Changing a nanobody against CcmA, one residue at a time

The nanobody in this study covered a surface made largely of β-strands on CcmA, a cell shape determination protein from Bacteroidales. The surface comprised a patch of valines and leucines, a rim of asparagines and lysines, and a strand near the C-terminus with backbone groups available for hydrogen bonding. All structures and effects on binding described here were computed, not measured.

Target sequence: MFFRKKKKVRYESDEEVQVDAFINLPTKTTITGDLRAERAVRVDCDFKGNIVTTERVVISREGRVEGNVKCSSALISGRVRGNIVALEALTLQVPAHIKGNILTKNIYIEPGVVIDGVYKIIEDKSYIVSRDKKNY

Starting nanobody sequence: QVQLVESGGGLVQAGGSLRLSCAASGSISDANSVGWYRQAPGKQRELVAAILMFDVLNYADSVKGRFTISRDNAKNTVYLQMNSLKPGDTAVYYCNLERWRPGGVDDYWGQGTQVTVSS

Predicted structure:
Amino acid sequence: MFFRKKKKVRYESDEEVQVDAFINLPTKTTITGDLRAERAVRVDCDFKGNIVTTERVVISREGRVEGNVKCSSALISGRVRGNIVALEALTLQVPAHIKGNILTKNIYIEPGVVIDGVYKIIEDKSYIVSRDKKNY
Amino acid sequence: QVQLVESGGGLVQAGGSLRLSCAASGSISDANSVGWYRQAPGKQRELVAAILMFDVLNYADSVKGRFTISRDNAKNTVYLQMNSLKPGDTAVYYCNLERWRPGGVDDYWGQGTQVTVSS
């Protein structure tokens, strides 16, 4: 469960979030560089670089990421050019367009989503060791 | 075309240790998956340990705490340190490398090395 109640954030209906509990990267913005966080991240901007967080990533339909994403779970309606590691779950909603490879335990794909790449599902009878260092 | 050559297999008593090596003829640093599978007589080939994207390590539950995968990208070599070996670890161990490209997966296998654990 992400959050217990909805706050004033537009992209979380079933999650209770204090406004300052996550990082919001707004529209009409271009960011170049790497983001490392221990907070949830919402991307509504053009982001060029890598996003690494221990928490959830949301990439809205306005969001575009050119680089790699590593997170616990992700909800993506926008565009990603790069690899995605969502250790627990990845949800792709239209009009998402992914150019790159995906690694996750669970994937949910709406009809109409475009994936130009390979995705691999981590098997239940295995376990993961993921270190907190930047190896892109 | 990548060639993979395993070494380090052999006969060992239960409780012992072995270190497997896999030398690749090409770069392993850009592999989406590189690691080890094993196959015992009459069984399906199964994952043992792999290094995935972002240095995510994936281990079979059956080797938890006993096996450690590592690599040396400069030597294009992947290692499997096997400690506290059990008779149930007896199998042919195969090195595997995957590169995920648009349109498919390039999948490379070594010839295998025998590991035999006596009780």

Residues are numbered sequentially along each chain, not by an antibody scheme. In the starting complex, the binder's CDR2 lay across the hydrophobic patch and paired with the C-terminal strand, while CDR3 reached target N101, V118 and K120. Each design made one change to the template, meaning the best design up to that point.

1. V105T altered a CDR3 valine that rested against target V118. In the computational screen, the change was predicted to leave binding about the same, and the template was kept. The threonine only grazed target K120, and the salt bridge from binder E98 to that lysine disappeared. Neither the bridge nor the valine's packing therefore seemed decisive.

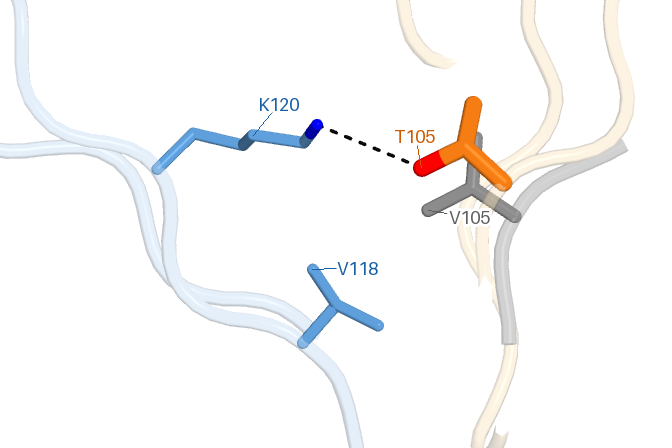
Close-up of V105T, with the old side chain in gray, the new one in orange, and target V118 and K120 in blue. In every panel, a dashed line is a polar contact in that particular model; a bond that most other predictions lack is treated as absent in the text.

2. M53Y replaced a CDR2 methionine that lay against target N83, V85, N101 and L103. Per the model, it probably lowered affinity by a wide margin, so methionine stayed. The variant could not be placed reliably on the target. A flexible methionine can mold itself to neighboring strands, and the rigid, wider tyrosine may have been unable to do so.

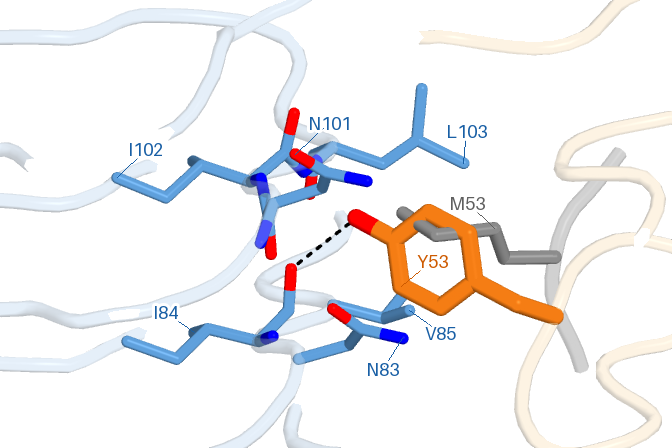
M53Y with target N83, I84, V85, N101, I102 and L103.

3. L52D put aspartate in place of the CDR2 leucine that touched target L103. What it produced was much weaker predicted binding, and it was discarded. No dependable bound arrangement emerged. The likely cost was trading a leucine-to-leucine contact for a charged group, which is expensive to strip of water beside a nonpolar surface.

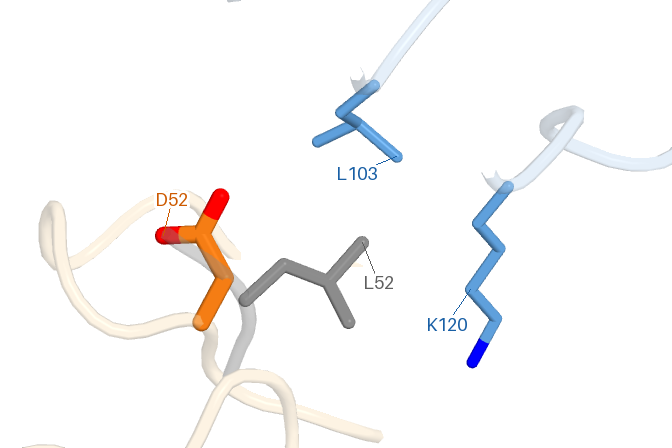
L52D laid onto the template's pose, with target L103 and K120.

4. Let's talk about G104S, at a CDR3 glycine that only brushed target V118. It made little difference to predicted binding and was not carried forward. The serine had the same glancing contact, which suggested that a small side chain could fit at this edge of the interface but had little to gain there.

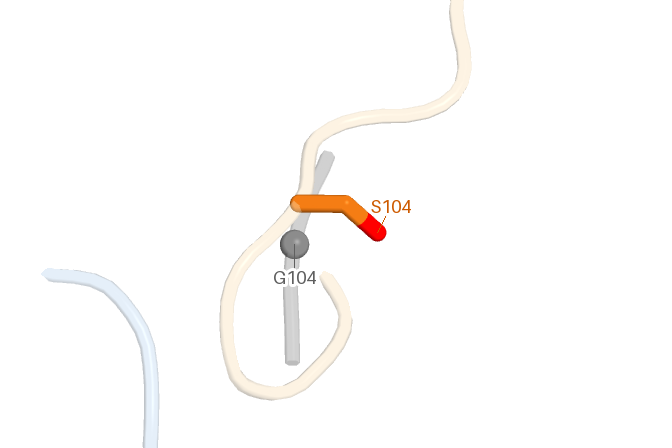
Close-up of G104S, with no target residue near enough to be drawn.

5. Y59R changed a CDR2 tyrosine that shared a backbone hydrogen bond with target Y127 and leaned on Y127 and V129. When it was introduced, the modelled complex was weaker, and the template stood. The arginine's backbone bonded to target S126 instead, and the earlier contacts were gone. The long, charged side chain may have disturbed the pairing of CDR2 with the target's strand.

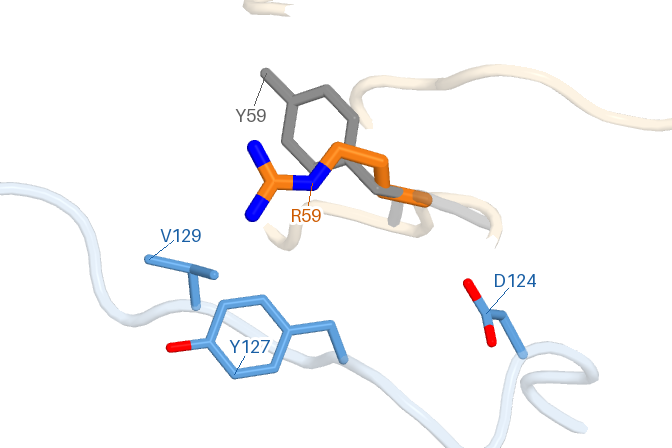
Y59R beside target D124, Y127 and V129.

6. V56P replaced a CDR2 valine in contact with target L87 and I128. The screen predicted a severe loss of binding, so valine was retained. There was no trustworthy structure to inspect. Proline restricts the backbone and lacks an amide hydrogen, so it plausibly distorted the stretch where binder L57 paired with target V129.

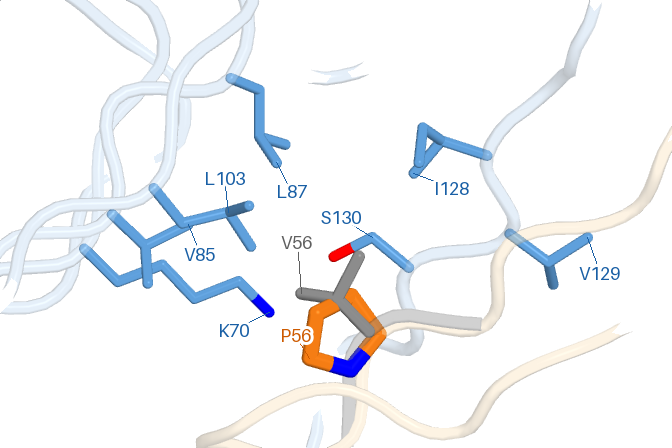
V56P laid onto the template's pose, among target residues including V85, L87, L103 and I128.

7. F54W enlarged a CDR2 phenylalanine that sat among target N68, V69, K70, V85 and Y136. According to the model, it probably boosted affinity, and this design became the template. Tryptophan kept those partners, reached target V52 and N135, and formed a hydrogen bond to the backbone of N135. The broader ring, the added bond or both could have supplied the gain.

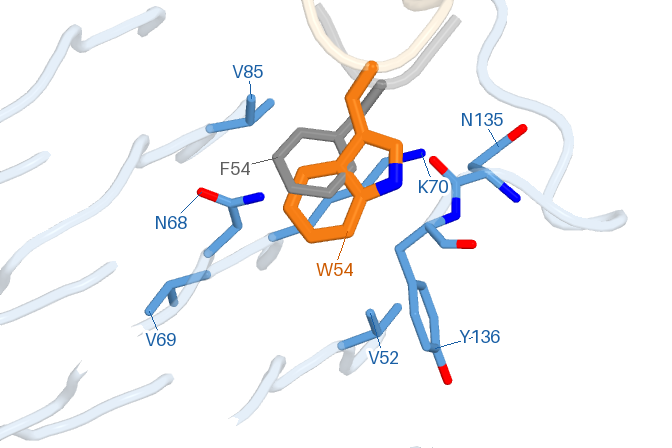
F54W with target V52, N68, V69, K70, V85, N135 and Y136.

8. N58D altered a CDR2 asparagine that hydrogen-bonded to target S126 and the backbone of Y127, and also touched I128. The result was far weaker predicted binding, and asparagine stayed. The model found no convincing placement for the variant. Aspartate has nearly the same shape, but its side chain is charged and cannot donate a hydrogen bond, which probably suited this strand poorly.

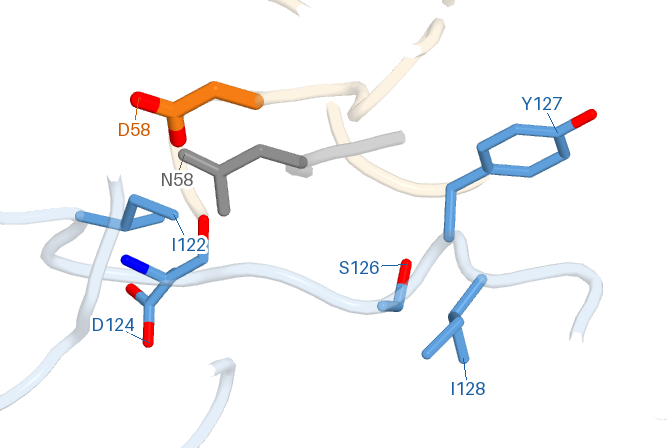
N58D with target I122, D124, S126, Y127 and I128.

9. Consider G104M, which gave a long side chain to the CDR3 glycine at the fringe of target V118. It hurt predicted binding badly and was dropped. Methionine merely skimmed target V118 and R131, while binder N58 lost its bond to the backbone of target Y127 and its contact with I128. The added bulk may have shifted the binder enough to loosen CDR2.

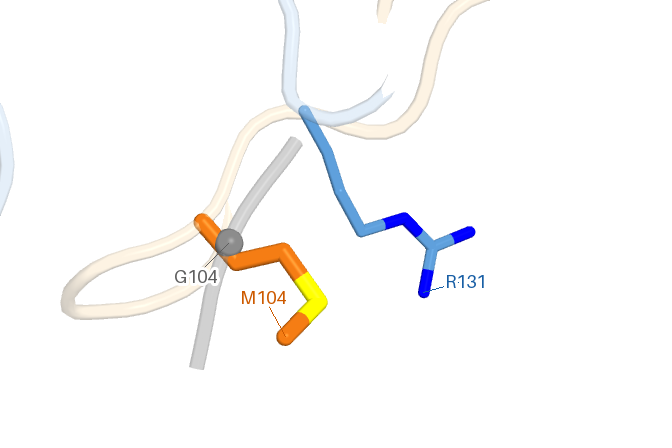
G104M near target R131, with the old binder laid onto the new pose.

10. Y59H put a smaller ring in place of the tyrosine that paired with the backbone of target Y127 and lay against Y127 and V129. With this change the computed complex was weaker, so the template did not change. Histidine preserved both interactions with target Y127 but lost V129. Elsewhere, binder V56 left target I128, binder N58 lost its bond to target Y127, and binder D61 left target S126. This wider loosening along the strand may explain the decline.

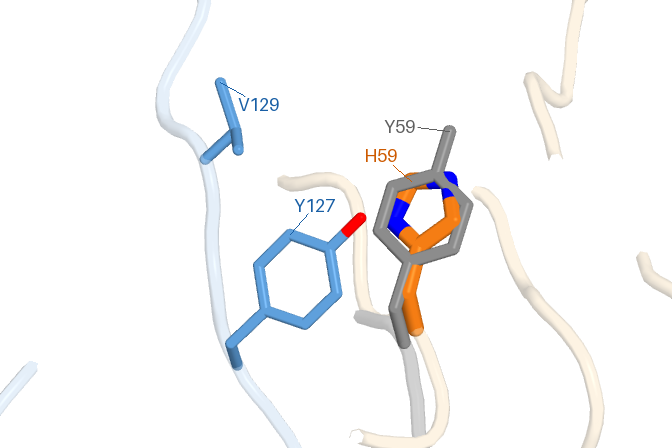
Y59H beside target Y127 and V129.

11. Y59A cut the same tyrosine, still in contact with target Y127 and V129, down to a methyl side chain. In the screen it was predicted to strengthen binding, and it joined W54 in the template. Alanine kept the backbone bond and packing with target Y127, though not the contact with V129. Binder W54 also lost target Y136, and binder V56 and N58 lost target I128, so the contacts did not explain the gain. Unlike histidine, however, alanine left the bond from binder N58 to target Y127 intact, hinting that hydrogen bonding along the strand mattered more than the ring.

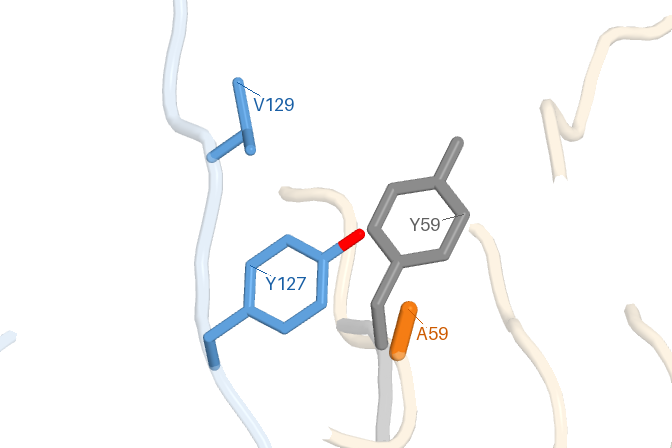
Y59A beside target Y127 and V129.

12. L52F swapped the CDR2 leucine on target L103 for an aromatic residue. Per the model, it probably cut affinity sharply, and leucine was kept. Phenylalanine touched target L103 and K120, but binder W54 came away from target V85. Taken with the aspartate result, this suggested that the position needed a particular size and shape as well as nonpolar character.

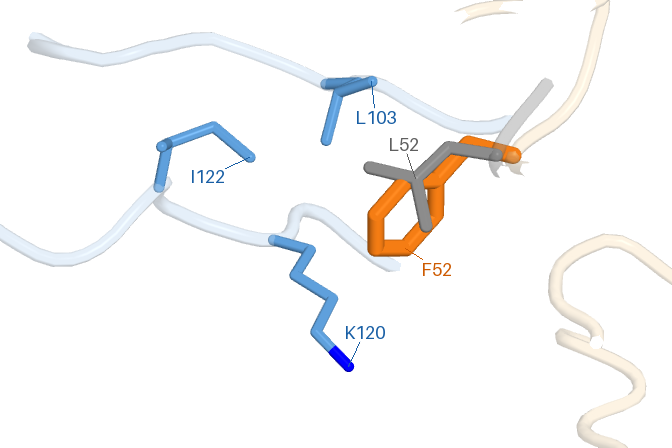
L52F with target L103, K120 and I122.

13. G104Y placed a ring on the CDR3 glycine that scarcely reached target V118. What it produced was weaker modelled binding, so glycine remained. Tyrosine made the same marginal contact, leaving no clear structural cause. With serine tolerated and both methionine and tyrosine penalized, bulk seemed the most likely problem.

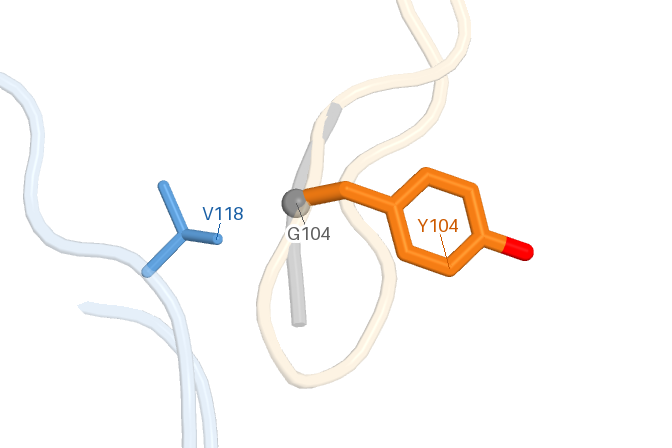
G104Y near target V118.

14. Let's turn to L57A, at a CDR2 leucine that met target V129 through both packing and a backbone hydrogen bond. It did great harm to predicted binding and was set aside. The bound structure was too uncertain to interpret. Alanine can make the same backbone bond, so the leucine side chain had probably helped to shield that pairing or to hold the loop in shape.

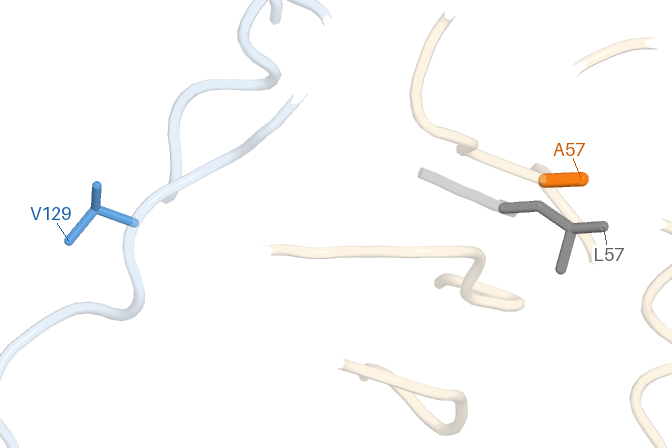
L57A beside target V129.

15. D55W replaced a CDR2 aspartate that made only faint contact with target V129 and K133. Once it was introduced, the predicted complex was much weaker, and aspartate stayed. No reliable binding mode was found. Tryptophan may have crowded the CDR2 turn, and it also removed a negative charge near a basic stretch of the target.

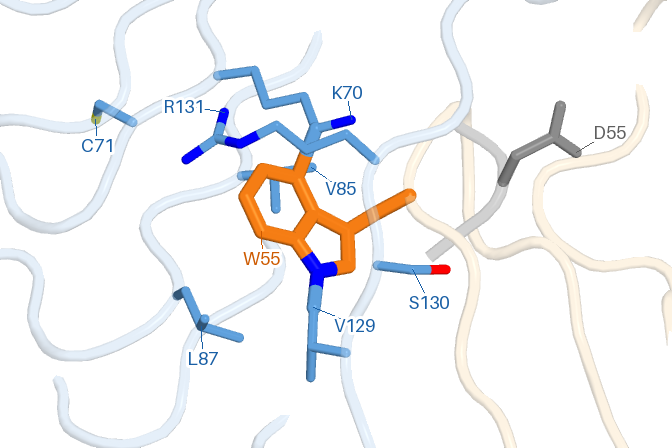
D55W among target residues including K70, V85, L87, V129 and R131.

16. N58D was made again, now on the template carrying A59, where the asparagine touched target I122 and bonded to S126 and the backbone of Y127. The screen predicted a large drop in binding, and the change was rejected. Again the variant could not be positioned with confidence. The same result in both backgrounds supported the idea that this site needed a neutral hydrogen-bond donor.

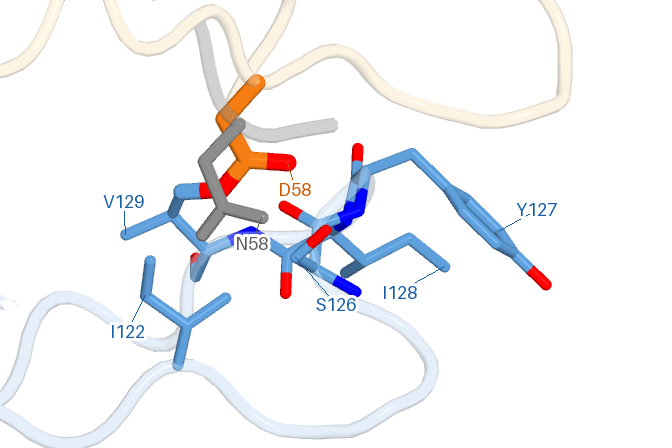
N58D with target I122, S126, Y127, I128 and V129.

17. W54L shrank the CDR2 tryptophan, which in this template contacted target N50, V52, N68, V69, K70 and V85. By the model's estimate it probably raised affinity, and the design became the template. Leucine lay against target N68, K70, V85 and Y136, and its backbone formed a hydrogen bond to K70. Next door, binder D55 gained a backbone-to-backbone bond with target R131. Since tryptophan had earlier improved on phenylalanine, size alone could not account for both gains. Tryptophan's bond to target N135 had already gone in this template, and leucine may have let the loop settle into better backbone contacts.

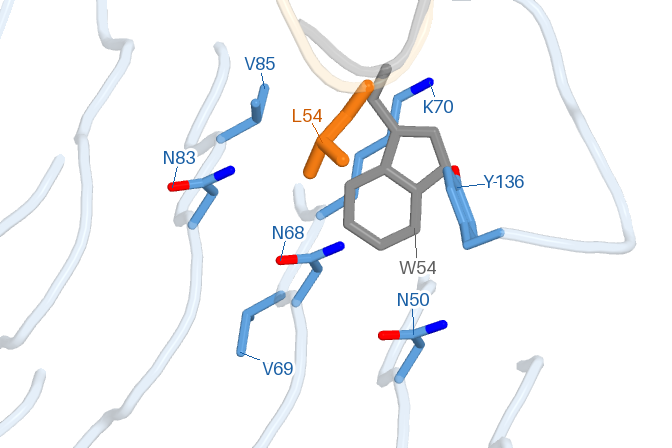
W54L among target residues including N68, K70, V85 and Y136.

The best design overall differed from the starting nanobody by F54L, reached by way of tryptophan, and Y59A. It was predicted to bind far better than the start, and its interface was modelled with confidence.

Final nanobody sequence: QVQLVESGGGLVQAGGSLRLSCAASGSISDANSVGWYRQAPGKQRELVAAILMLDVLNAADSVKGRFTISRDNAKNTVYLQMNSLKPGDTAVYYCNLERWRPGGVDDYWGQGTQVTVSS

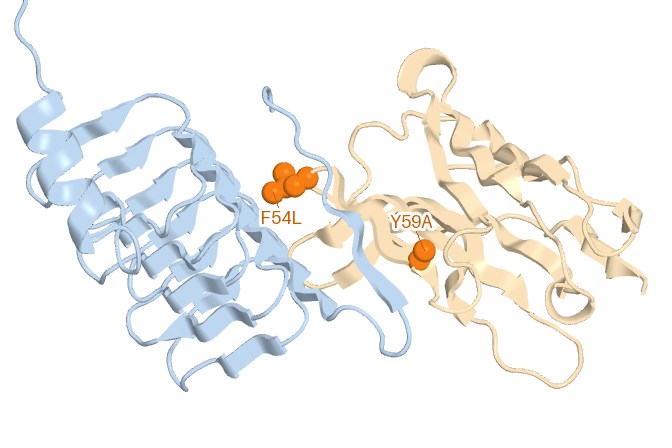
The whole final complex, with the target in pale blue, the binder in pale orange, and the side chains that differ from the start as orange spheres.

The predictions favored a binder whose CDR2 and adjoining framework ran along the target's C-terminal strand and its flanking loops. Binder D55, L57, A59 and D61 made backbone hydrogen bonds with target R131, V129, Y127 and K125, respectively. Along this stretch of the binder, the preferred side chains were aspartate at 55, which ended up in a salt bridge with target R131, leucine at 57, a neutral amide at 58, and a small alanine at 59.

Beside that pairing, the predictions favored aliphatic side chains over the target's V85, L87 and L103 patch, supplied by binder L52, M53, L54 and V56. In CDR3, binder W100 covered target N101, V118 and K120, although its importance was never tested. Binder position 104 did best when small, and 105 accepted valine or threonine.

The binder changes that the predictions argued against were aspartate at 52 or 58, aromatic rings at 52, 53 or 55, proline at 56, shortening to alanine at 57, arginine or histidine at 59, and bulky residues at 104.